The target is a PhBC6A51 family helix-turn-helix protein from Paenibacillus.

Target sequence: MSRQRKVLEAQLTPQQQRAAQLFVLNEWGELLGAEGKKKTMQELADEIGIARSTLFEWKSQEHFAAYVNYLSERNLDAMRSEAYIQLMRLIRGGANGIPSVKALDLFFRRYGLLTDRTVVEDMRLEIS

Starting minibinder: MKEKIEEALEFLSEAAEIAKEALAATEEAVKKTGSDEDKQYAKEIRAFLRWLKKSMKFLKKMKARQ

In silico complex, binder last:
Amino acid sequence: MSRQRKVLEAQLTPQQQRAAQLFVLNEWGELLGAEGKKKTMQELADEIGIARSTLFEWKSQEHFAAYVNYLSERNLDAMRSEAYIQLMRLIRGGANGIPSVKALDLFFRRYGLLTDRTVVEDMRLEIS
Amino acid sequence: MKEKIEEALEFLSEAAEIAKEALAATEEAVKKTGSDEDKQYAKEIRAFLRWLKKSMKFLKKMKARQ
Repeated sequence: MSRQRKVLEAQLTPQQQRAAQLFVLNEWGELLGAEGKKKTMQELADEIGIARSTLFEWKSQEHFAAYVNYLSERNLDAMRSEAYIQLMRLIRGGANGIPSVKALDLFFRRYGLLTDRTVVEDMRLEIS
Repeated sequence: MKEKIEEALEFLSEAAEIAKEALAATEEAVKKTGSDEDKQYAKEIRAFLRWLKKSMKFLKKMKARQ
């Protein structure tokens, strides 16, 4: 568990932490592969065991909103990681045995800003 | 958050263009050879494109909420 997560959680009760987690899961469920309809705020409040008005009150509090934002950003990062993994499989599985030069170029441009050249060289060796 | 979503959308859009090109090439190869391996690869690319489309649509909704 990251230091940032521990700091944010320390500012909330366990019930508030659970509420934020269930709220974010409900908001991001479509992307994360959850089936079924998104729950209403009343249904969510019932699941948490609080009044609907209490849930809305918590959502307006700065510490609660900060934790919700942290959880939401974590989900976005996980989605980007999944897209990256799938793109890597596409590069390695190249159609007709021909690797996509454009996929390699996209990877290099994006990872050239965030990582060293060793990763790009390894990818080129695997393709050839 | 809004900036992070925009960055993710740009990455997903570029990945989708690359995947579309790979799919077209793979489908052409399937027509010529009938390879089961290429048929399976095409299925995987189509699944990835569906996931990308759904993901980008969802992220656009989330961006609008920011």

All structures and binding effects here come from computation, and none has been measured.

## Trial 1: A8T

A8, in the binder's first helix, rests against target R80. Following A8T, predicted binding is enhanced, and this design becomes the incumbent.

Threonine keeps that contact, adds a hydrogen bond to R80 and reaches target L76. Its hydroxyl and methyl probably suit a spot where a charged side chain lies beside a greasy one.

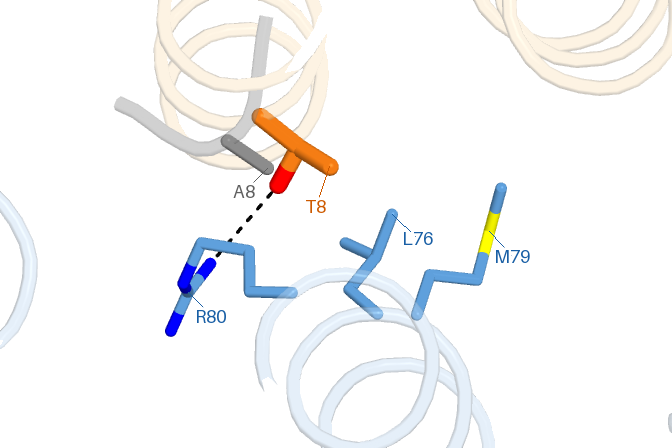
A8T beside target L76, M79 and R80, with the old side chain gray, the new one orange and target residues blue. The close-ups each come from a single predicted structure, whose polar contacts are dashed; some don't hold up in repeat predictions, and the text doesn't count them.

## Trial 2: A25H

Binder A25, further along the first helix, has no lasting contact with the target. A25H leaves predicted affinity about as it is, so the incumbent stays.

Histidine reaches target I98, but this touch at the edge of the interface seems to be worth little.

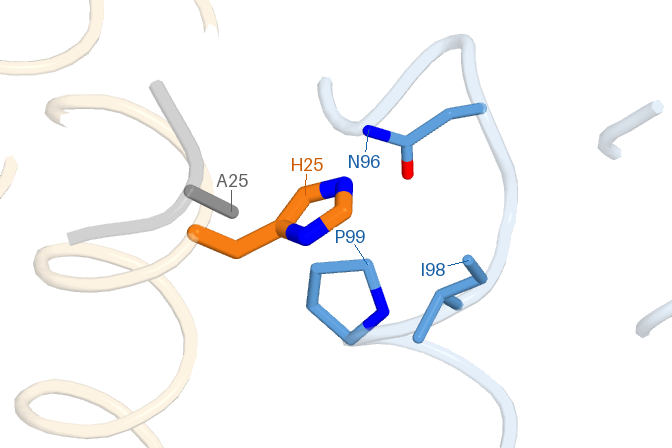
A25H with target N96, I98 and P99.

## Trial 3: I18L, W51Y, S55Y, R65N

Binder I18 sits against target L87, K102 and L106. In the second helix, W51 lies on target E82 and A83, S55 grazes L31 and M79, and R65 forms a salt bridge and a backbone hydrogen bond with E27. When these edits are applied, binding is expected to weaken sharply.

L18 shifts to target A103 and F107, Y51 keeps only A83, and N65 lets go altogether, although Y55 settles on L31 and M79. Altered packing and the lost charge pair could both contribute.

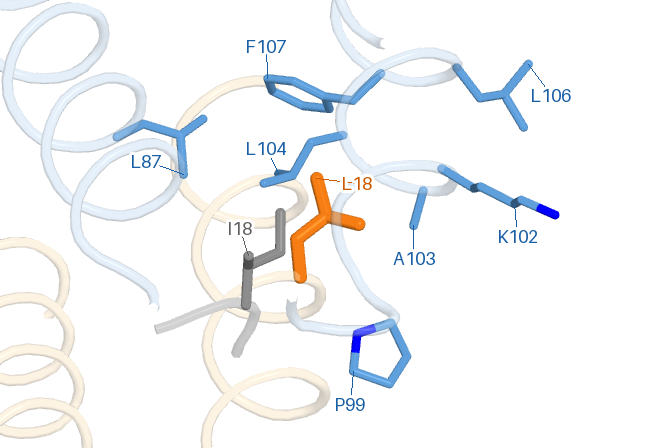
I18L among target L87, K102, A103, L106 and F107.

## Trial 4: I18F

This edit replaces only I18, the binder's contact with target L87, K102 and L106. Following I18F, modelled binding is essentially unaltered, and the edit is not kept.

The ring holds L87 and trades the other partners for target P99, while binder F11 picks up target F107. The site apparently has room for a larger hydrophobic group without rewarding it.

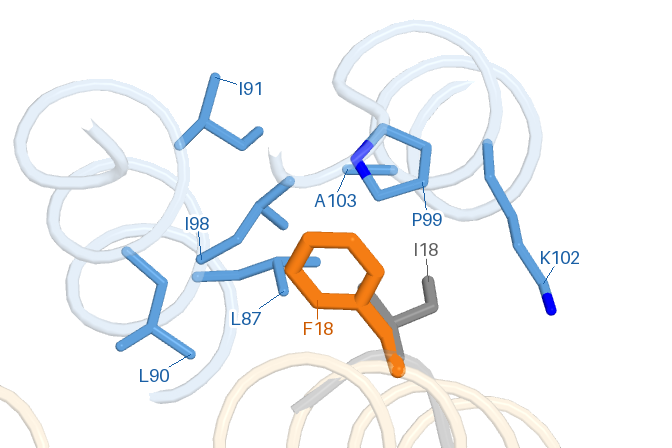
I18F near target L87, P99, K102 and A103.

## Trial 5: L52Q

L52, in the binder's second helix, only brushes target A83. L52Q weakens predicted affinity.

Glutamine makes no stable target contact, and binder K4 loses its packing against target E73. So little direct contact hardly explains the drop. Leucine may help hold the binder's helices together, a job a polar amide would do poorly.

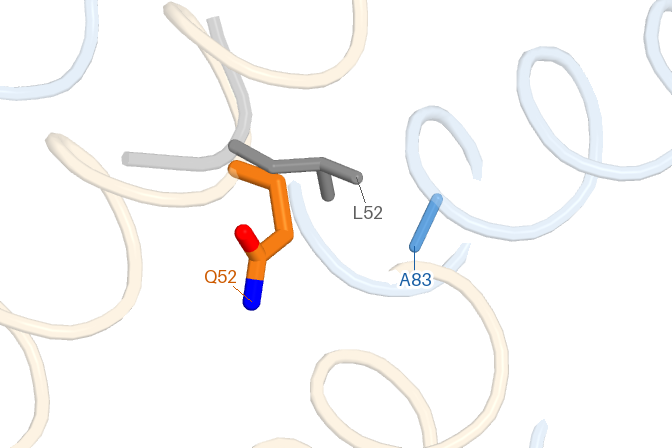
L52Q opposite target A83.

## Trial 6: L12W

Binder L12 lies just within reach of target M79 and A83. With L12W applied, the association should weaken, according to the prediction.

Tryptophan presses on target M79, R80 and A83, so the design fares worse despite fuller contact. Its bulky ring may keep the neighboring residues from seating well.

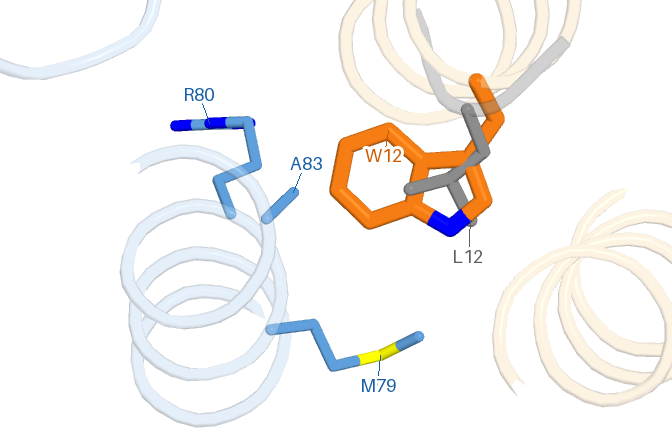
L12W against target M79, R80 and A83.

## Trial 7: K4E

Near the start of the binder, K4 leans on target E73 and L76 and forms salt bridges with E73 and D77, though it also sits near the positive R80. Following K4E, computed binding is about the same, and the incumbent stands.

Glutamate gives up those contacts and puts a negative charge near E73. That this costs so little suggests the charge pairs add little, perhaps because water competes for them.

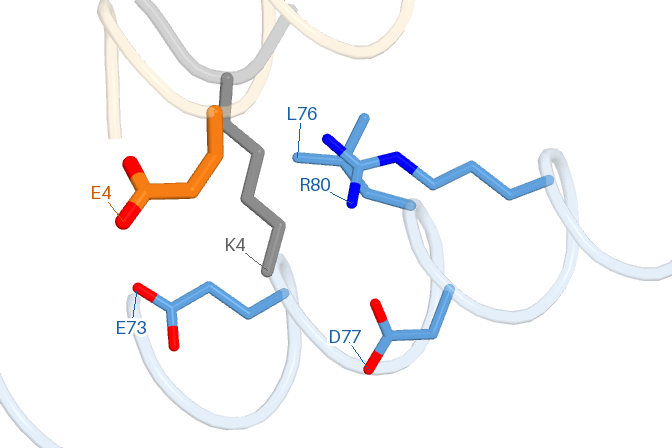
K4E with target E73, L76, D77 and R80.

## Trial 8: K4Q, Y41Q, E44Q, F48Y

Binder K4 pairs with target E73 and D77. In the second helix, Y41 hydrogen-bonds to the backbone of target L90 and covers G93 and G94, E44 has no steady partner, and F48 lies across A83, Q86, L87 and L90. The set leaves predicted affinity roughly as is and is not adopted.

Q4 loses the salt bridges, Q41 keeps the hydrogen bond without the packing, and Q44 touches L90. Y48 preserves the ring's contacts and bonds to the A83 backbone. Gains and losses may cancel.

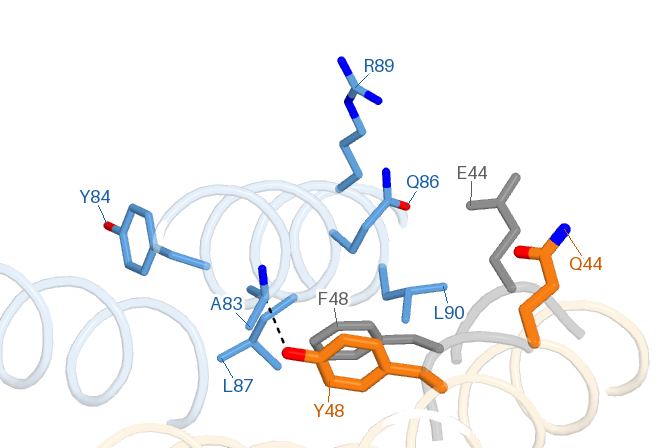
F48Y and E44Q near target A83, Q86, L87, R89 and L90.

## Trial 9: F11L, I18V, L59R, R65Y

Binder F11 nestles among target R80, A83, Y84, L106 and R110, while I18 meets L87, K102 and L106. Toward the binder's far end, L59 rests on target L76 and M79, and R65 pairs with E27. When these edits go in, binding is expected to weaken.

L11 loses R80, V18 touches only K102 and A103, and R59 leaves its hydrophobic patch. Y65 trades the salt bridge for target V68 and S72. Thinner hydrophobic packing is a plausible cause, though no edit can be singled out.

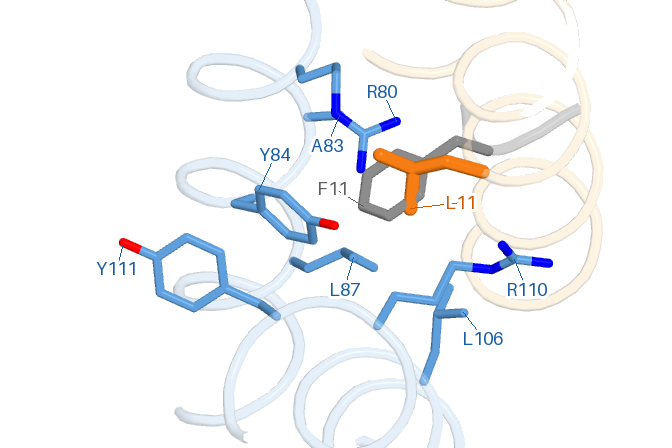
F11L among target R80, A83, Y84, L106 and R110.

## Trial 10: E21A, Y41H, F48L, S55M

Binder E21 forms a salt bridge with target K102, and Y41 covers target L90, G93 and G94. Binder F48 spans target A83, Q86, L87 and L90, while S55 skims L31 and M79. Following these edits, predicted binding is little changed, so none is kept.

A21 loses the bridge and L48 loses A83, but H41 retains the hydrogen bond to the L90 backbone. M55 lies against L31 and M79, and binder K54 also reaches L31, which may offset the losses.

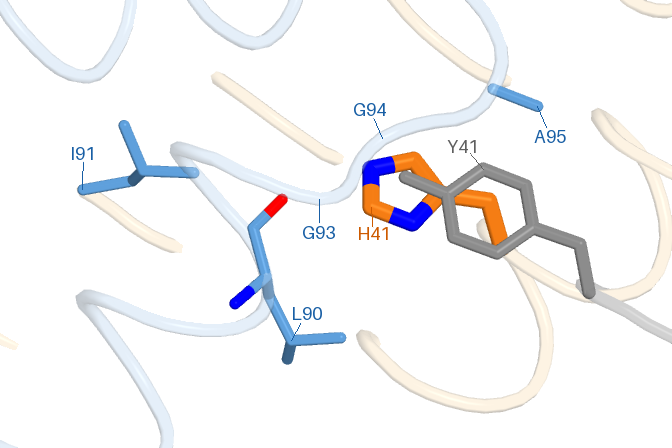
Y41H beside target L90, G93 and G94.

## Trial 11: M1F, I5Y, I18L, F48L

Binder M1 touches target S72 and E73, and I5 touches L76. Binder I18 and F48 both meet target L87, with I18 extending to K102 and L106 and F48 to A83, Q86 and L90. The combination greatly weakens predicted affinity.

F1 scarcely reaches E73, Y5 stays on L76, and neither L18 nor L48 holds L87. Binder M62 also loses target W28. Uncovering L87 may matter, as trial 3 lost the same contact from position 18, but the other edits confound both cases.

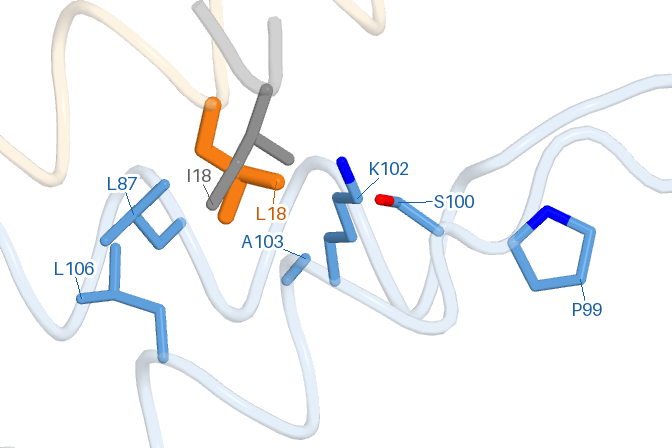
I18L near target L87, K102, A103 and L106.

## Trial 12: S55N

Binder S55 makes only glancing contact with target L31 and M79. When S55N is applied, binding is predicted to strengthen, and this design, still carrying A8T, becomes the incumbent.

Asparagine fits against both residues, and binder K54 gains L31. A modest increase in size may fill a gap. Methionine made the same contacts in trial 10 with no net gain, however, so either its companion edits masked a benefit or these contacts are only part of the explanation.

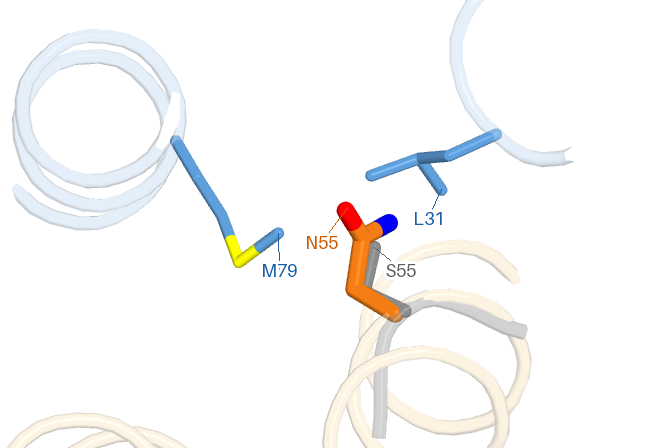
S55N next to target L31 and M79.

## Trial 13: E14G

Binder E14 lies on target L106 and forms salt bridges with R109 and R110. Following E14G, modelled binding is about the same, and the incumbent remains.

Glycine only grazes target F107. Nearby, binder I18 gains target L87 and F107 but loses K102, while F11 loses L87 and L106. The salt bridges look dispensable, possibly because the surrounding packing adjusts.

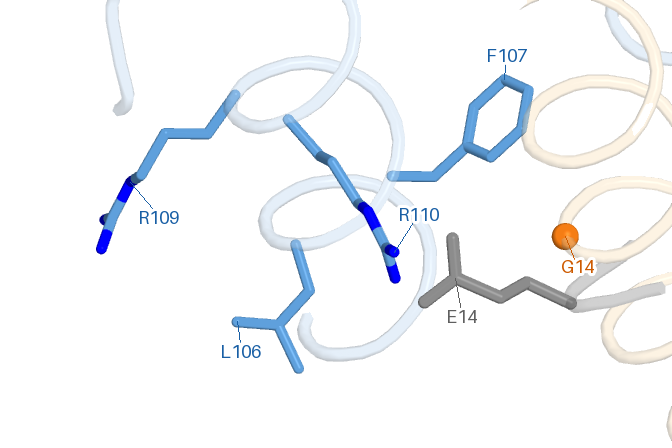
E14G with target L106, F107, R109 and R110.

## Trial 14: A22L, A25E, E37A, Y41H

In the binder's first helix, A22 just reaches target L90 and A25 has no regular partner. In the second, E37 touches target A95, and Y41 lies over G93 and G94. Together the edits improve predicted affinity, and all pass into the new incumbent.

L22 packs against target L90, I91 and A103, E25 hydrogen-bonds to S100, and A37 makes no lasting contact. H41 bonds to the backbone of L90 and G93. Binder F11 shifts toward target Y111, gaining a backbone hydrogen bond. Filling a hydrophobic hollow and satisfying nearby polar groups could both help, but the credit belongs to the set.

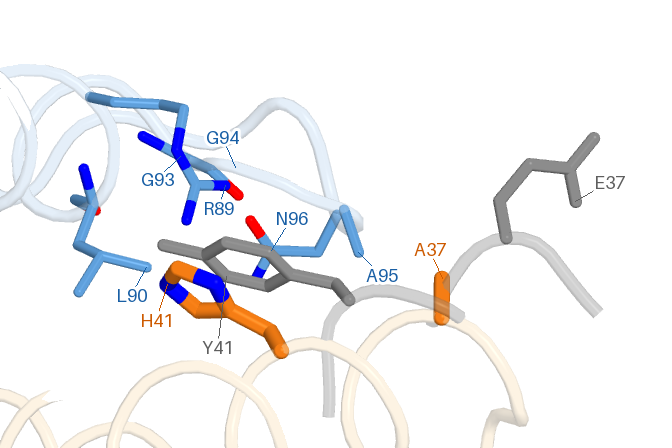
Y41H and E37A near target L90, G93, G94 and A95.

## Trial 15: E7W, I18F, F48Y, F58E

Binder E7 brushes target R80, and I18 now sits among L87, A103, L106, F107, R110 and Y111. Binder F48 covers target A83, Q86, L87 and L90, while F58 lies on W28, E30 and L31. With these edits applied, binding is expected to weaken.

W7 reaches target R80 and R117, F18 loses A103 and Y111, and Y48 adds a bond to the A83 backbone. E58 abandons W28 and brings its charge close to the like-charged E30. That mismatch is a natural suspect, since I18F and F48Y were tolerated earlier, albeit in a different incumbent.

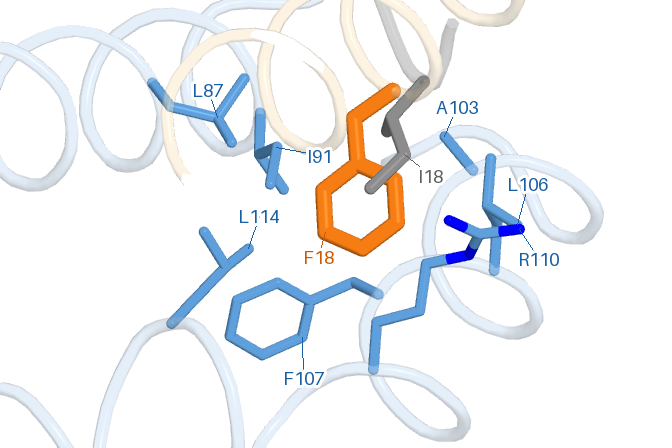
I18F among target L87, A103, L106, F107 and R110.

## Trial 16: E21D

Binder E21 touches target K102 and L106 and forms a salt bridge with K102. Following E21D, predicted binding is largely unaltered, and the edit is not retained.

The shorter aspartate keeps L106 but loses K102. As with alanine in trial 10, this suggests the bridge contributes little.

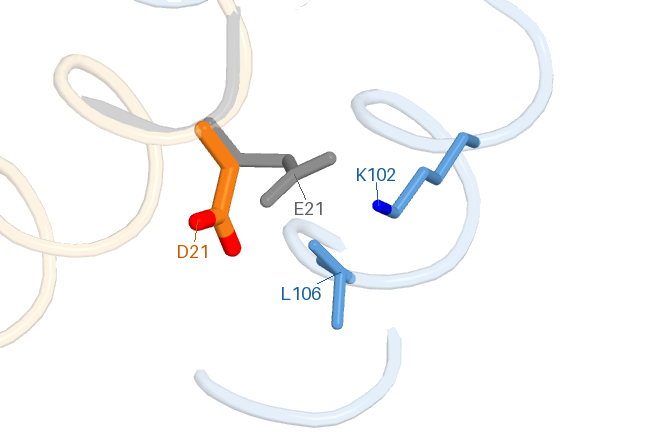
E21D beside target K102 and L106.

## Trial 17: L12G, E17R, I18V, E44Y

Binder L12 rests on target M79, E17 skims R110, and I18 occupies the patch running from L87 to Y111. Binder E44 pairs with target R89. These edits weaken predicted affinity, leaving the incumbent in place.

G12 loses contact, V18 gives up R110 and Y111, and R17 and Y44 merely graze target L106 and L90. The backbone hydrogen bonds from binder F11 and A15 to Y111 disappear too. Smaller side chains and a helix-loosening glycine may together unsettle the first helix.

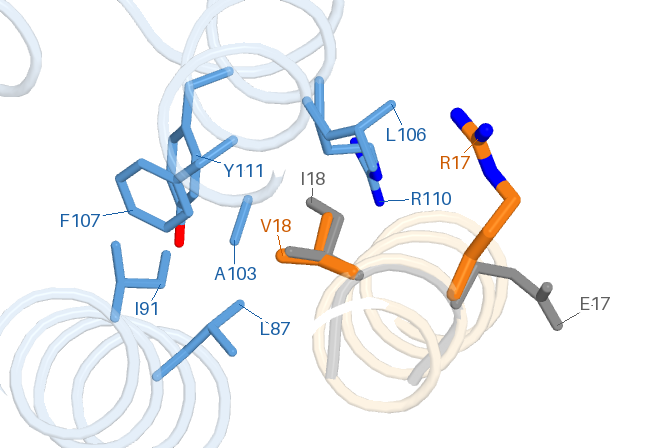
I18V and E17R near target L87, L106, F107, R110 and Y111.

## What this target wants

The best design is the one from trial 14, carrying A8T, A22L, A25E, E37A, Y41H and S55N. It is predicted to bind far better than the starting design, with a confidently modelled interface.

Final sequence: MKEKIEETLEFLSEAAEIAKELLAETEEAVKKTGSDADKQHAKEIRAFLRWLKKNMKFLKKMKARQ

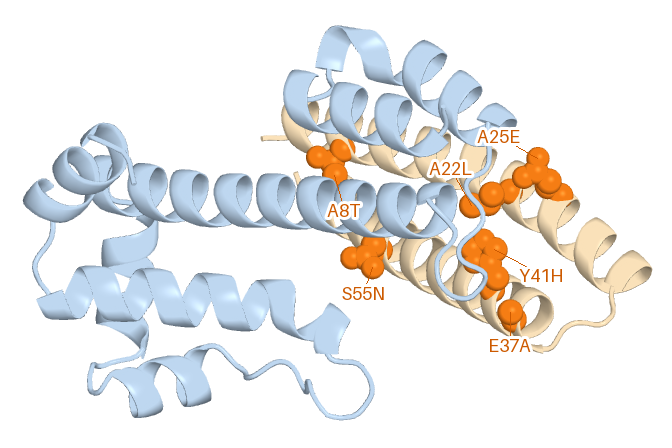
The final complex, with the target pale blue, the binder pale orange and side chains that differ from the start as orange spheres.

The predictions favor a hydrophobic core of binder F11, I18, L22 and F48, covering the target surface around A83, Y84, L87, L90, A103 and Y111. Isoleucine is the safest choice at 18: phenylalanine was tolerated alone, while leucine and valine appeared only in losing combinations. Binder W51 extends this surface, and F58, L59 and M62 cover target W28, L31, L76 and M79.

Around that core, the predictions favor compact polar residues: threonine at binder position 8 and asparagine at 55, each supported by a single edit. H41 and E25 supply hydrogen bonds to the target's L90 to S100 stretch, though their benefit, like that of L22, was seen only as a group.

The salt bridges from binder positions 4, 14 and 21 appear expendable. The changes to avoid are tryptophan at 12, glutamine at 52 and, on less direct evidence, charged residues at 58 or 59 and smaller side chains in the core.